# A minibinder against Deinococcus acyl-CoA thioester hydrolase

Target sequence: MSVSIQTTIRVRYAETDMMGVVHHATYPVWFEVGRTDLMRELGLPYTEIEARGYYLMLSGLNVEYRRAARYDDELTVTTQISAIRSRTVTFIYQVLRGEELVATGETRHITTDKQYRPARMPEDVLKALGG

Starting binder sequence: SEFEELLREMRENADVEFFDDGEVIATLETPEGTYYFFFERDADGRPTLQFLVLVQGDTFTAYDPNGRRVQ

Co-folded model of the target and the binder:
Amino acid sequence: MSVSIQTTIRVRYAETDMMGVVHHATYPVWFEVGRTDLMRELGLPYTEIEARGYYLMLSGLNVEYRRAARYDDELTVTTQISAIRSRTVTFIYQVLRGEELVATGETRHITTDKQYRPARMPEDVLKALGG
Amino acid sequence: SEFEELLREMRENADVEFFDDGEVIATLETPEGTYYFFFERDADGRPTLQFLVLVQGDTFTAYDPNGRRVQ
């Protein structure tokens, strides 16, 4: 079973439009925060993966917007890995305000070497991700 | 279309690698850069294109299965 992590976000003015509503483009940033937190929880911070010669390159993004979020809302981003393959990893996300679903998301990533060629990560990394 | 021509070139010229987990990657070298086409095998074992990326030096561009930019 895949590990999930919760990340708390308090909405800032910089994340909102003139109406005080969170920009749709902010959600991928919050997904990145959640993904970074998850990787750290698994003992695989991005800095370690990159030091070992690998990148996780965003190759796909989907966001489903359910409700508006506004300045000063407190949100929880739940992040987990939904799929691991030889050269790709997929994450899924839920953004909640209390029990209220604000948005969901999915990011797909290619694992690459430093020349951006698809590359298999080391077996210890794949095992930690649940592969 | 240009995308249909790219797919034809991939079918004719790409170097294809099959993985045990059902992932298939076709690699096509072109003057513009290197394309990597990512497929998943379905229940019948048939590869279905999921997405592709173009690598041009330090530039990485992703496209959906219909040839539209993803990022």
């Amino acid at each position: 079973m895949s590990v999930s992590i919760q990340t708390t976000i308090r909405v800032r003015y910089a994340e909102t439009d003139m109406m005080g509503v969170v920009h749709h483009a902010t959600y991928p940033v919050w997904f990145e925060v959640g993904r970074t937190d998850l990787m750290r929880e698994l003992g695989l911070p991005y800095t370690e993966i990159e030091a070992r010669g690998y990148y996780l390159m965003l190759s796909g993004l989907n966001v489903e917007y359910r409700r508006a979020a506004r300045y000063d809302d407190e949100l929880t981003v739940t992040t987990q890995i939904s799929a691991i393959r030889s050269r790709t990893v997929t994450f899924i996300y839920q953004v909640l305000r209390g029990e209220e679903l604000v948005a969901t998301g999915e990011t797909r990533h290619i694992t690459t070497d430093k020349q951006y060629r698809p590359a298999r990560m080391p077996e210890d990394v794949l095992k930690a991700l649940g592969g | 279309s240009e995308f249909e021509e790219l797919l034809r070139e991939m079918r004719e010229n790409a170097d294809v690698e099959f993985f045990d987990d059902g992932e298939v990657i076709a690699t096509l070298e072109t003057p513009e850069g290197t394309y990597y086409f990512f497929f998943e095998r379905d229940a019948d074992g048939r590869p279905t294109l999921q997405f592709l990326v173009l690598v041009q030096g330090d530039t990485f561009t992703a496209y959906d299965p219909n040839g539209r930019r993803v990022q």

The site on the hydrolase combined an exposed stretch of β-sheet (Met57 to Leu61, Thr88, Arg108 and Ile110) with two loops. One loop was basic, carrying Arg85, Ser86 and Arg87, and the other presented Tyr116, Arg117 and Pro118.

The 71-residue binder met the basic loop with Phe19, Ile25 and three acidic residues, Asp21, Glu23 and Glu40. Its Phe38, Phe51, Val53, Phe60, Ala62 and Val70 covered the target's strands, while its Tyr36 and Val55 lay against the second loop.

All structures and outcomes were computed rather than measured, with the effect of each change judged from how a predictive model rated the interface. Every design was built on the current lead, initially the starting sequence, and all substitutions were in the binder.

## The basic loop and its surroundings

The first design combined F19R, I25R and E40K and was predicted to weaken binding greatly. The binder's Phe19 and Ile25 had rested against target Arg87, and Glu40 had formed a salt bridge with target Arg85. The variant could not be placed reliably. Repulsion between three new positive charges and the basic loop was a likely cause, though no single substitution could be blamed.

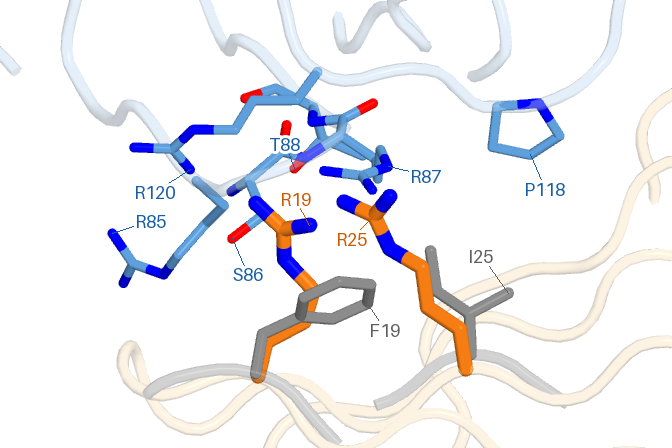
F19R and I25R laid onto the earlier design's pose, with old side chains in gray, new ones in orange and target residues, including Ser86, Arg87 and Pro118, in blue. Only one of the repeated predictions is pictured each time, with dashes for its possible hydrogen bonds; a bond that most other predictions lack is treated as absent in the text.

With F19H, E40Y and F51E, predicted binding was essentially unchanged. His19 hydrogen-bonded to target Arg87, and Tyr40 gave up the salt bridge but hydrogen-bonded to target Thr88. Glu51, on the binder's fourth strand, lost the phenyl ring's contacts with target Ser59 and Thr88 while forming a salt bridge with Arg108. The new polar contacts may have offset the losses, and the starting sequence remained the current lead.

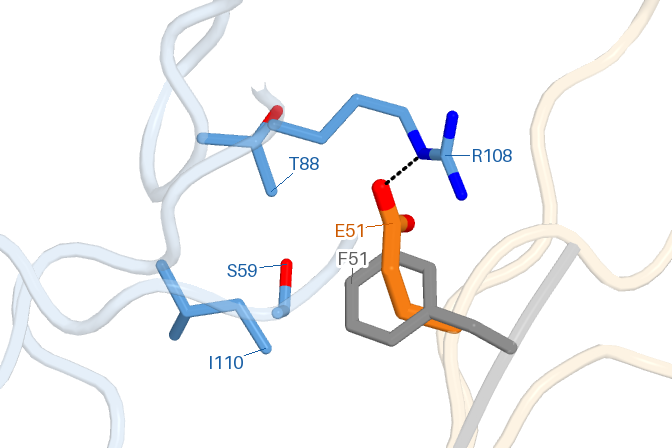
F51E beside target Ser59, Thr88, Arg108 and Ile110.

The pair E23R and F38Q underperformed badly in silico. Binder Glu23 had hydrogen-bonded to target Thr88 and the backbone of Ser86 and Arg87, while Phe38 had covered target Thr88, Ile110 and Pro118. No dependable complex emerged. Arginine cannot replace a carboxylate as a hydrogen-bond acceptor, which could explain the loss, although the polar glutamine may have contributed.

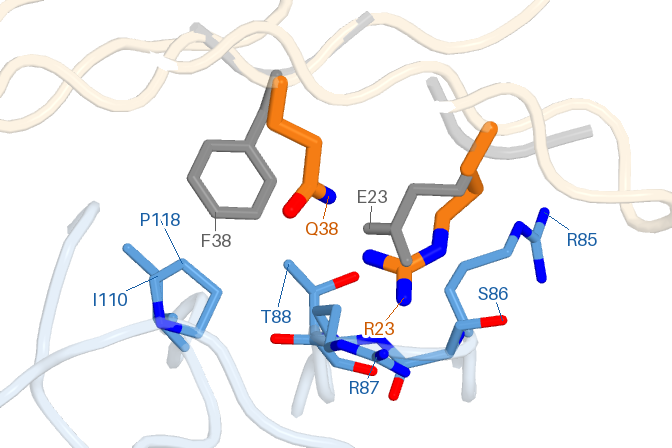
E23R and F38Q laid onto the earlier design's pose, with target Arg85 to Thr88, Ile110 and Pro118.

## The sheet around target Ser59 and the adjoining loop

On its own, A62E was predicted to weaken binding. Ala62, on the binder's fifth strand, had set its methyl group against target Ser59. The variant's position was uncertain, but a long, charged side chain probably fitted poorly where the two sheets came close.

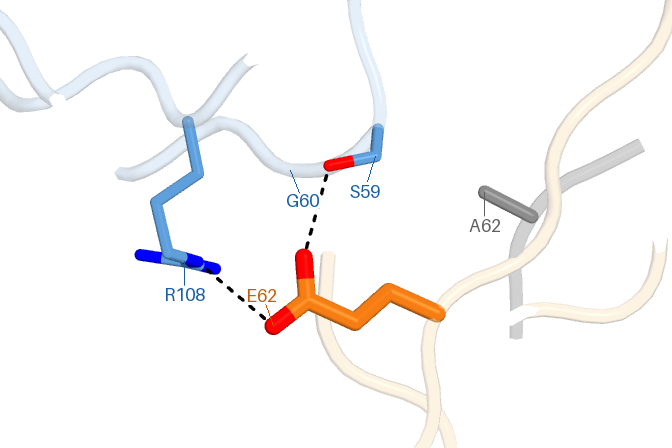
A62E near target Ser59, Gly60 and Arg108.

A design carrying F51Y and V70N underperformed the current lead in silico. Binder Phe51 had touched target Ser59, Thr88, Arg108 and Ile110, and binder Val70 had lain over target Gly60. Both substitutions put polar groups at packing contacts, possibly at a cost in desolvation, but the model was too uncertain to show this.

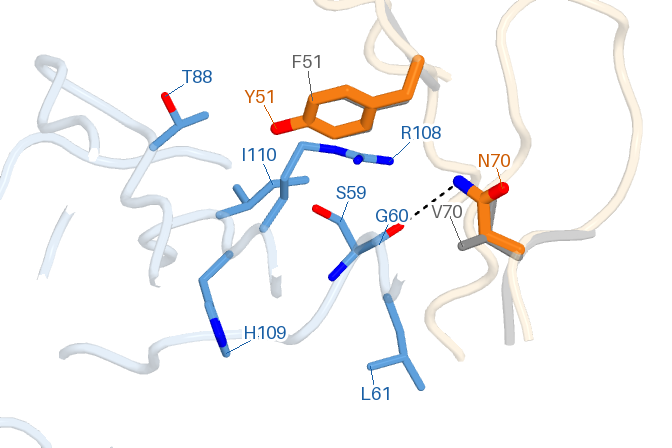
F51Y and V70N with target Ser59 to Leu61, Thr88 and Arg108 to Ile110.

Combining E40D, F51Y and Q71Y also weakened predicted binding and left the docking unresolved. The shorter Asp40 may have struggled to reach target Arg85, whereas the binder's terminal Gln71 had only grazed target Leu58. Tyrosine at position 51 had now appeared in two poorer designs, but never alone.

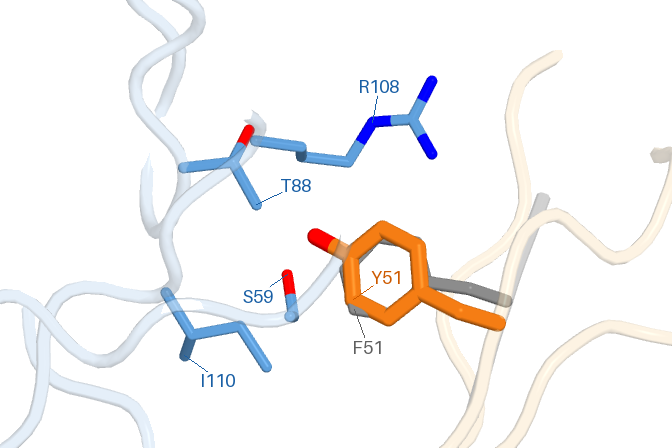
F51Y among target Ser59, Thr88, Arg108 and Ile110.

Next came D21G with A62S, which underperformed in silico. Asp21, in a binder loop, had leaned on target Arg85 and hydrogen-bonded to Ser86, including its backbone. Glycine removed that side chain and may have loosened the loop, while serine added a hydroxyl opposite target Ser59. No trustworthy arrangement resulted, and the two effects could not be separated.

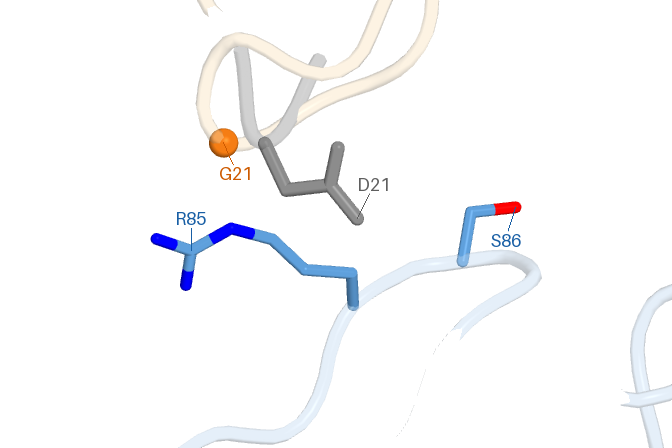
D21G beside target Arg85 and Ser86.

## The binder's fourth strand and target Tyr116

Together, V55M and V70I were predicted to weaken binding. The binder's Met55 still met target Tyr116, as valine had, but its Ile70 left target Gly60 and only brushed Ser59 and Arg108. Binder Asp58 gained contact with Tyr116, while Phe51 lost target Thr88. The larger side chains may have shifted how the sheets sat together.

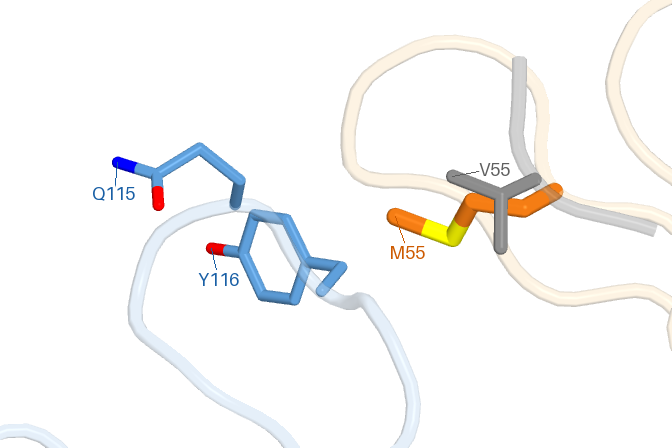
V55M next to target Gln115 and Tyr116.

The single substitution V55A underperformed in silico. Binder Val55 had supplied a branched hydrophobic surface for target Tyr116, and with alanine there the binder had no well-defined placement. A lone methyl group was presumably too small to maintain that contact.

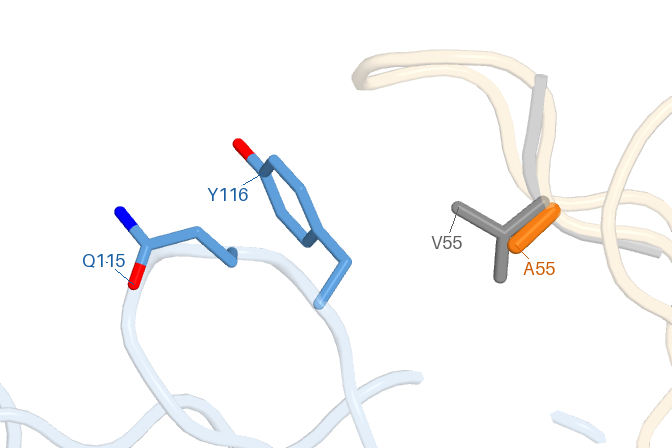
V55A next to target Gln115 and Tyr116.

P47L with L52F was predicted to strengthen binding, and this design became the current lead. Neither fourth-strand position made steady contact with the target before or after. Elsewhere, binder Glu23 gained a hydrogen bond to target Ser86 and binder Val70 reached target Ser59, while Phe19 slipped off Ser86. The benefit seemed indirect, perhaps because replacing proline regularized the strand or because Phe52 improved the binder's internal packing.

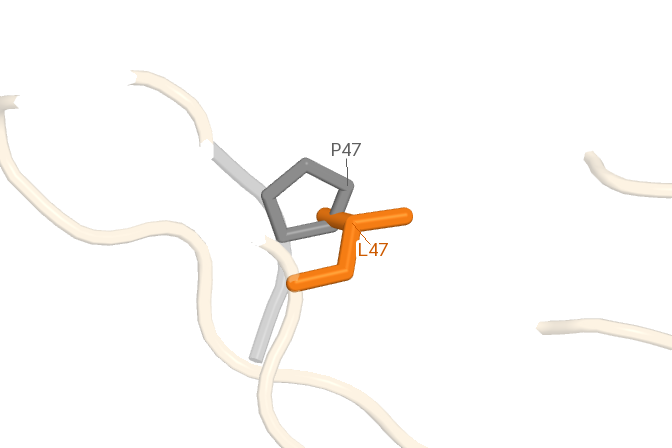
P47L, with no target residue close enough to be drawn.

## The rim of the interface

Introducing D58W and A62H weakened predicted binding sharply. The binder's loop residue Asp58 had only skimmed target Tyr116, whereas its Ala62 had sat directly against target Ser59. The complex could not be modelled with confidence. Tryptophan may have contributed, but glutamate, serine and histidine at position 62 had all accompanied losses, suggesting a preference for a small, nonpolar residue.

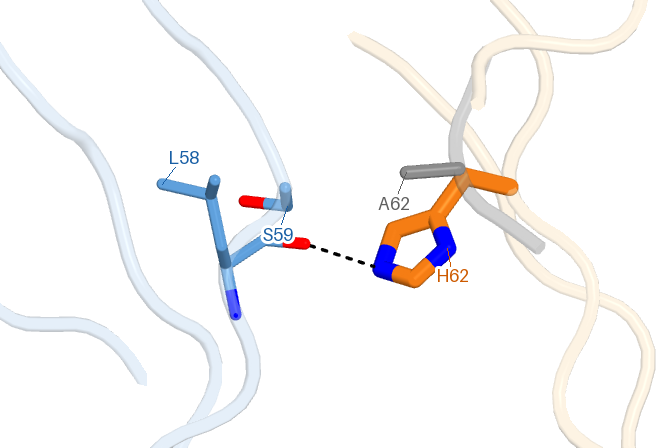
A62H opposite target Leu58 and Ser59.

The design with D15E, I25L and R41L outperformed the current lead in silico and replaced it. On the binder's second strand, Ile25 had made only glancing contact with target Arg87 and Pro118, whereas Leu25 settled against Pro118. Binder Asp21 gained a salt bridge and a backbone hydrogen bond with target Arg85, and Phe19 regained Ser86, although the recently added Glu23 and Val70 contacts were among those lost. Positions 15 and 41 had no persistent target contact, so Leu25 offered the most direct explanation without being tested alone.

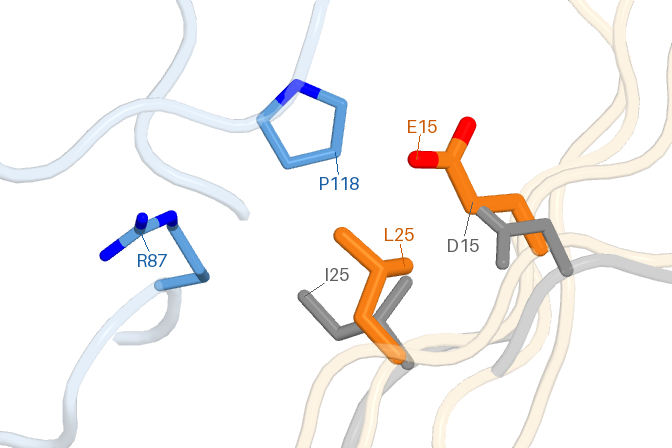
I25L and D15E, shown with target Arg87 and Pro118.

## The patch from target Ile110 to Pro118

F51W together with F60V underperformed by a wide margin in silico. The binder's two phenylalanines had shared target Ile110, with Phe60 also covering target Met57. Enlarging one ring and removing the other plausibly crowded one part of this patch and uncovered another, though there was no reliable structure to confirm it.

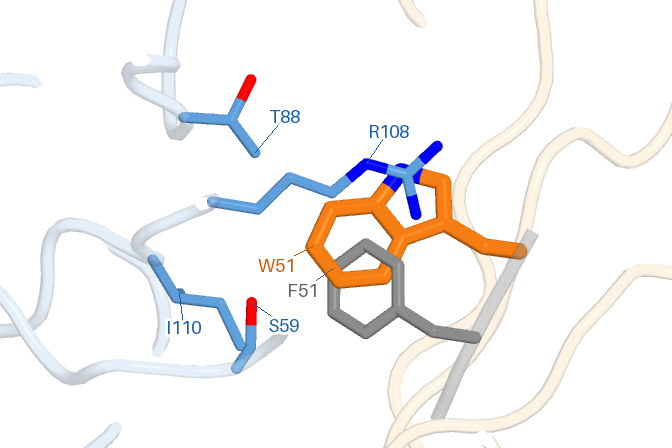
F51W among target Ser59, Thr88, Arg108 and Ile110.

The combination of Y36N, F51M and V55W was predicted to weaken binding severely. Binder Tyr36 had lain along target Arg117 and Pro118, a surface that asparagine was unlikely to cover. The design also lost the ring over target Ile110 and added bulk at Tyr116. Any of these changes might have explained why no convincing complex formed.

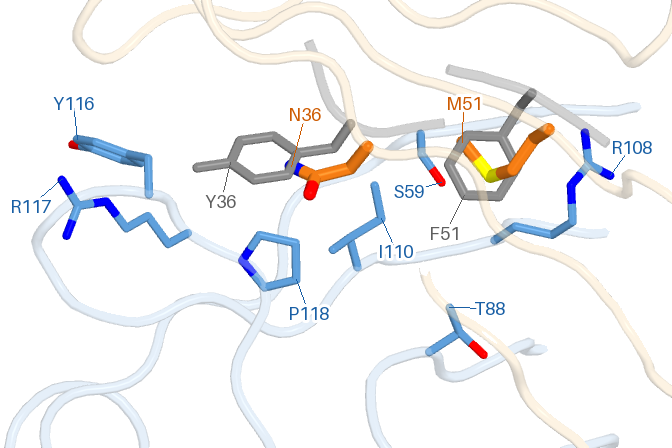
F51M and Y36N with target residues including Ile110, Arg117 and Pro118.

D58P alone performed on a par with the current lead in silico and was not kept. Proline, like aspartate, made only marginal contact with target Tyr116, so the charge at this binder loop position appeared to matter little.

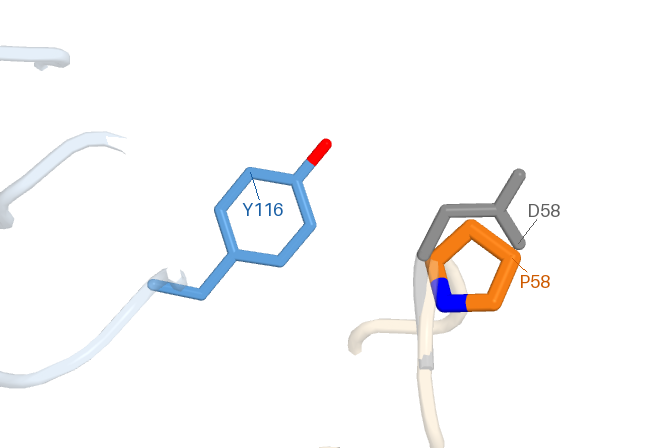
D58P near target Tyr116.

With F38L, predicted binding again stayed about level, and the current lead was retained. Phe38, on the binder's third strand, had touched target Arg87, Thr88, Ile110 and Pro118, of which leucine kept only Thr88. Binder Val53 also lost Ile110. In apparent compensation, the binder's Gln50 hydrogen-bonded to target Arg108, its Phe60 reached Tyr116 and its Val70 met target Ser59.

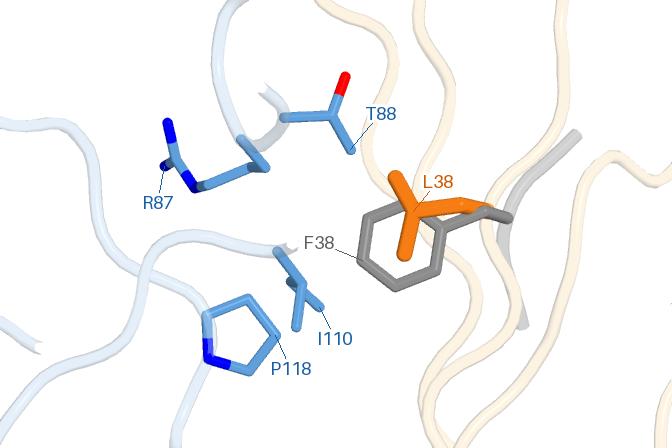
F38L facing target Arg87, Thr88, Ile110 and Pro118.

At the same position, F38V was predicted to strengthen binding and was carried forward. Valine scarcely reached target Thr88 and Ile110, and binder Val53 again lost Ile110, but the binder's Asp21, Phe60 and Val70 gained packing against target Arg85, Tyr116 and Ser59, respectively. A small, β-branched residue may have suited the strand and let its neighbours settle. Leucine had produced similar shifts, however, so the contacts did not fully explain the gain.

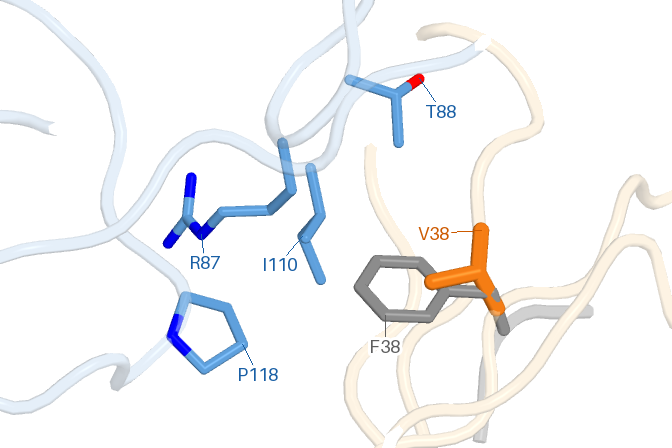
F38V facing target Arg87, Thr88, Ile110 and Pro118.

Pairing Y36R with V55A gave a design that underperformed heavily in silico. Binder Tyr36 and Val55 had together covered target Tyr116 to Pro118, and without them the binding mode was undefined. V55A had already been unfavorable alone, and an arginine facing target Arg117 probably added repulsion to the lost packing.

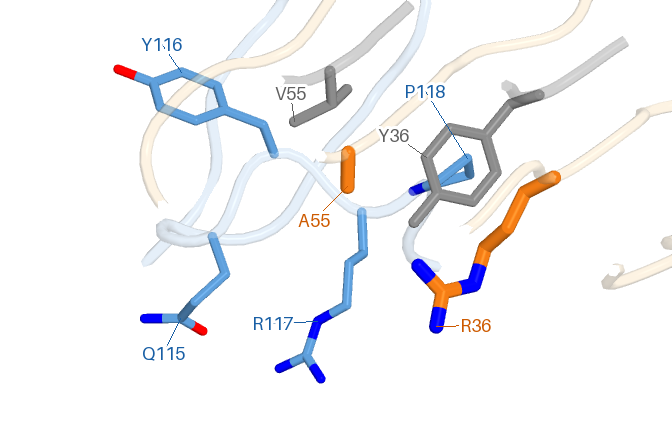
Y36R and V55A along target Gln115 to Pro118.

## The whole interface

The best design overall carried D15E, I25L, F38V, R41L, P47L and L52F. It far outperformed the starting sequence in silico, and its interface was predicted with confidence.

Final binder sequence: SEFEELLREMRENAEVEFFDDGEVLATLETPEGTYYFVFELDADGRLTLQFFVLVQGDTFTAYDPNGRRVQ

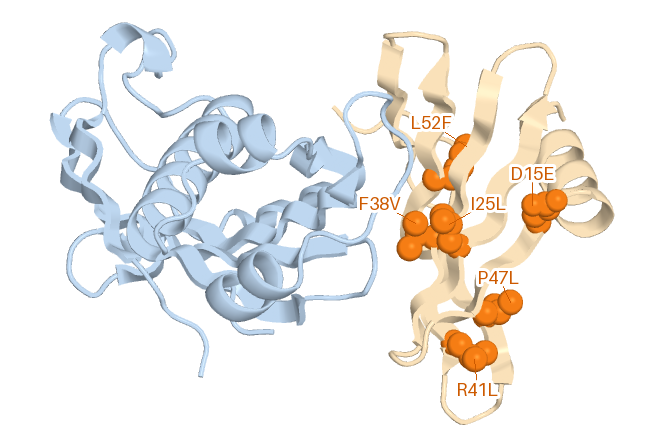
The final complex, with the target in pale blue, the binder in pale orange and side chains that differ from the start as orange spheres.

The predictions favored an acidic binder edge against the target's basic loop, with Asp21 and Glu23 supplying hydrogen bonds, Glu40 pairing with Arg85 and Phe19 packing alongside. Over the target's sheet, they favored the binder's aromatic Phe51 and Phe60, small Ala62 and compact Val70, although a glutamate at 51 that paired with target Arg108 was tolerated in one combination. The target's Tyr116 to Pro118 loop was best matched by the binder's Tyr36 ring and aliphatic Val55 and Leu25.

More contact was not always better in these models: valine beat phenylalanine at binder position 38, and Leu47 with Phe52 helped without steadily touching the target. The predictions argued against glutamate at binder position 62 and alanine at 55. Less directly, since the evidence came from combined substitutions, they also disfavored positive charges facing the target's arginines, extra bulk at 55 and loss of the rings at 36 and 60.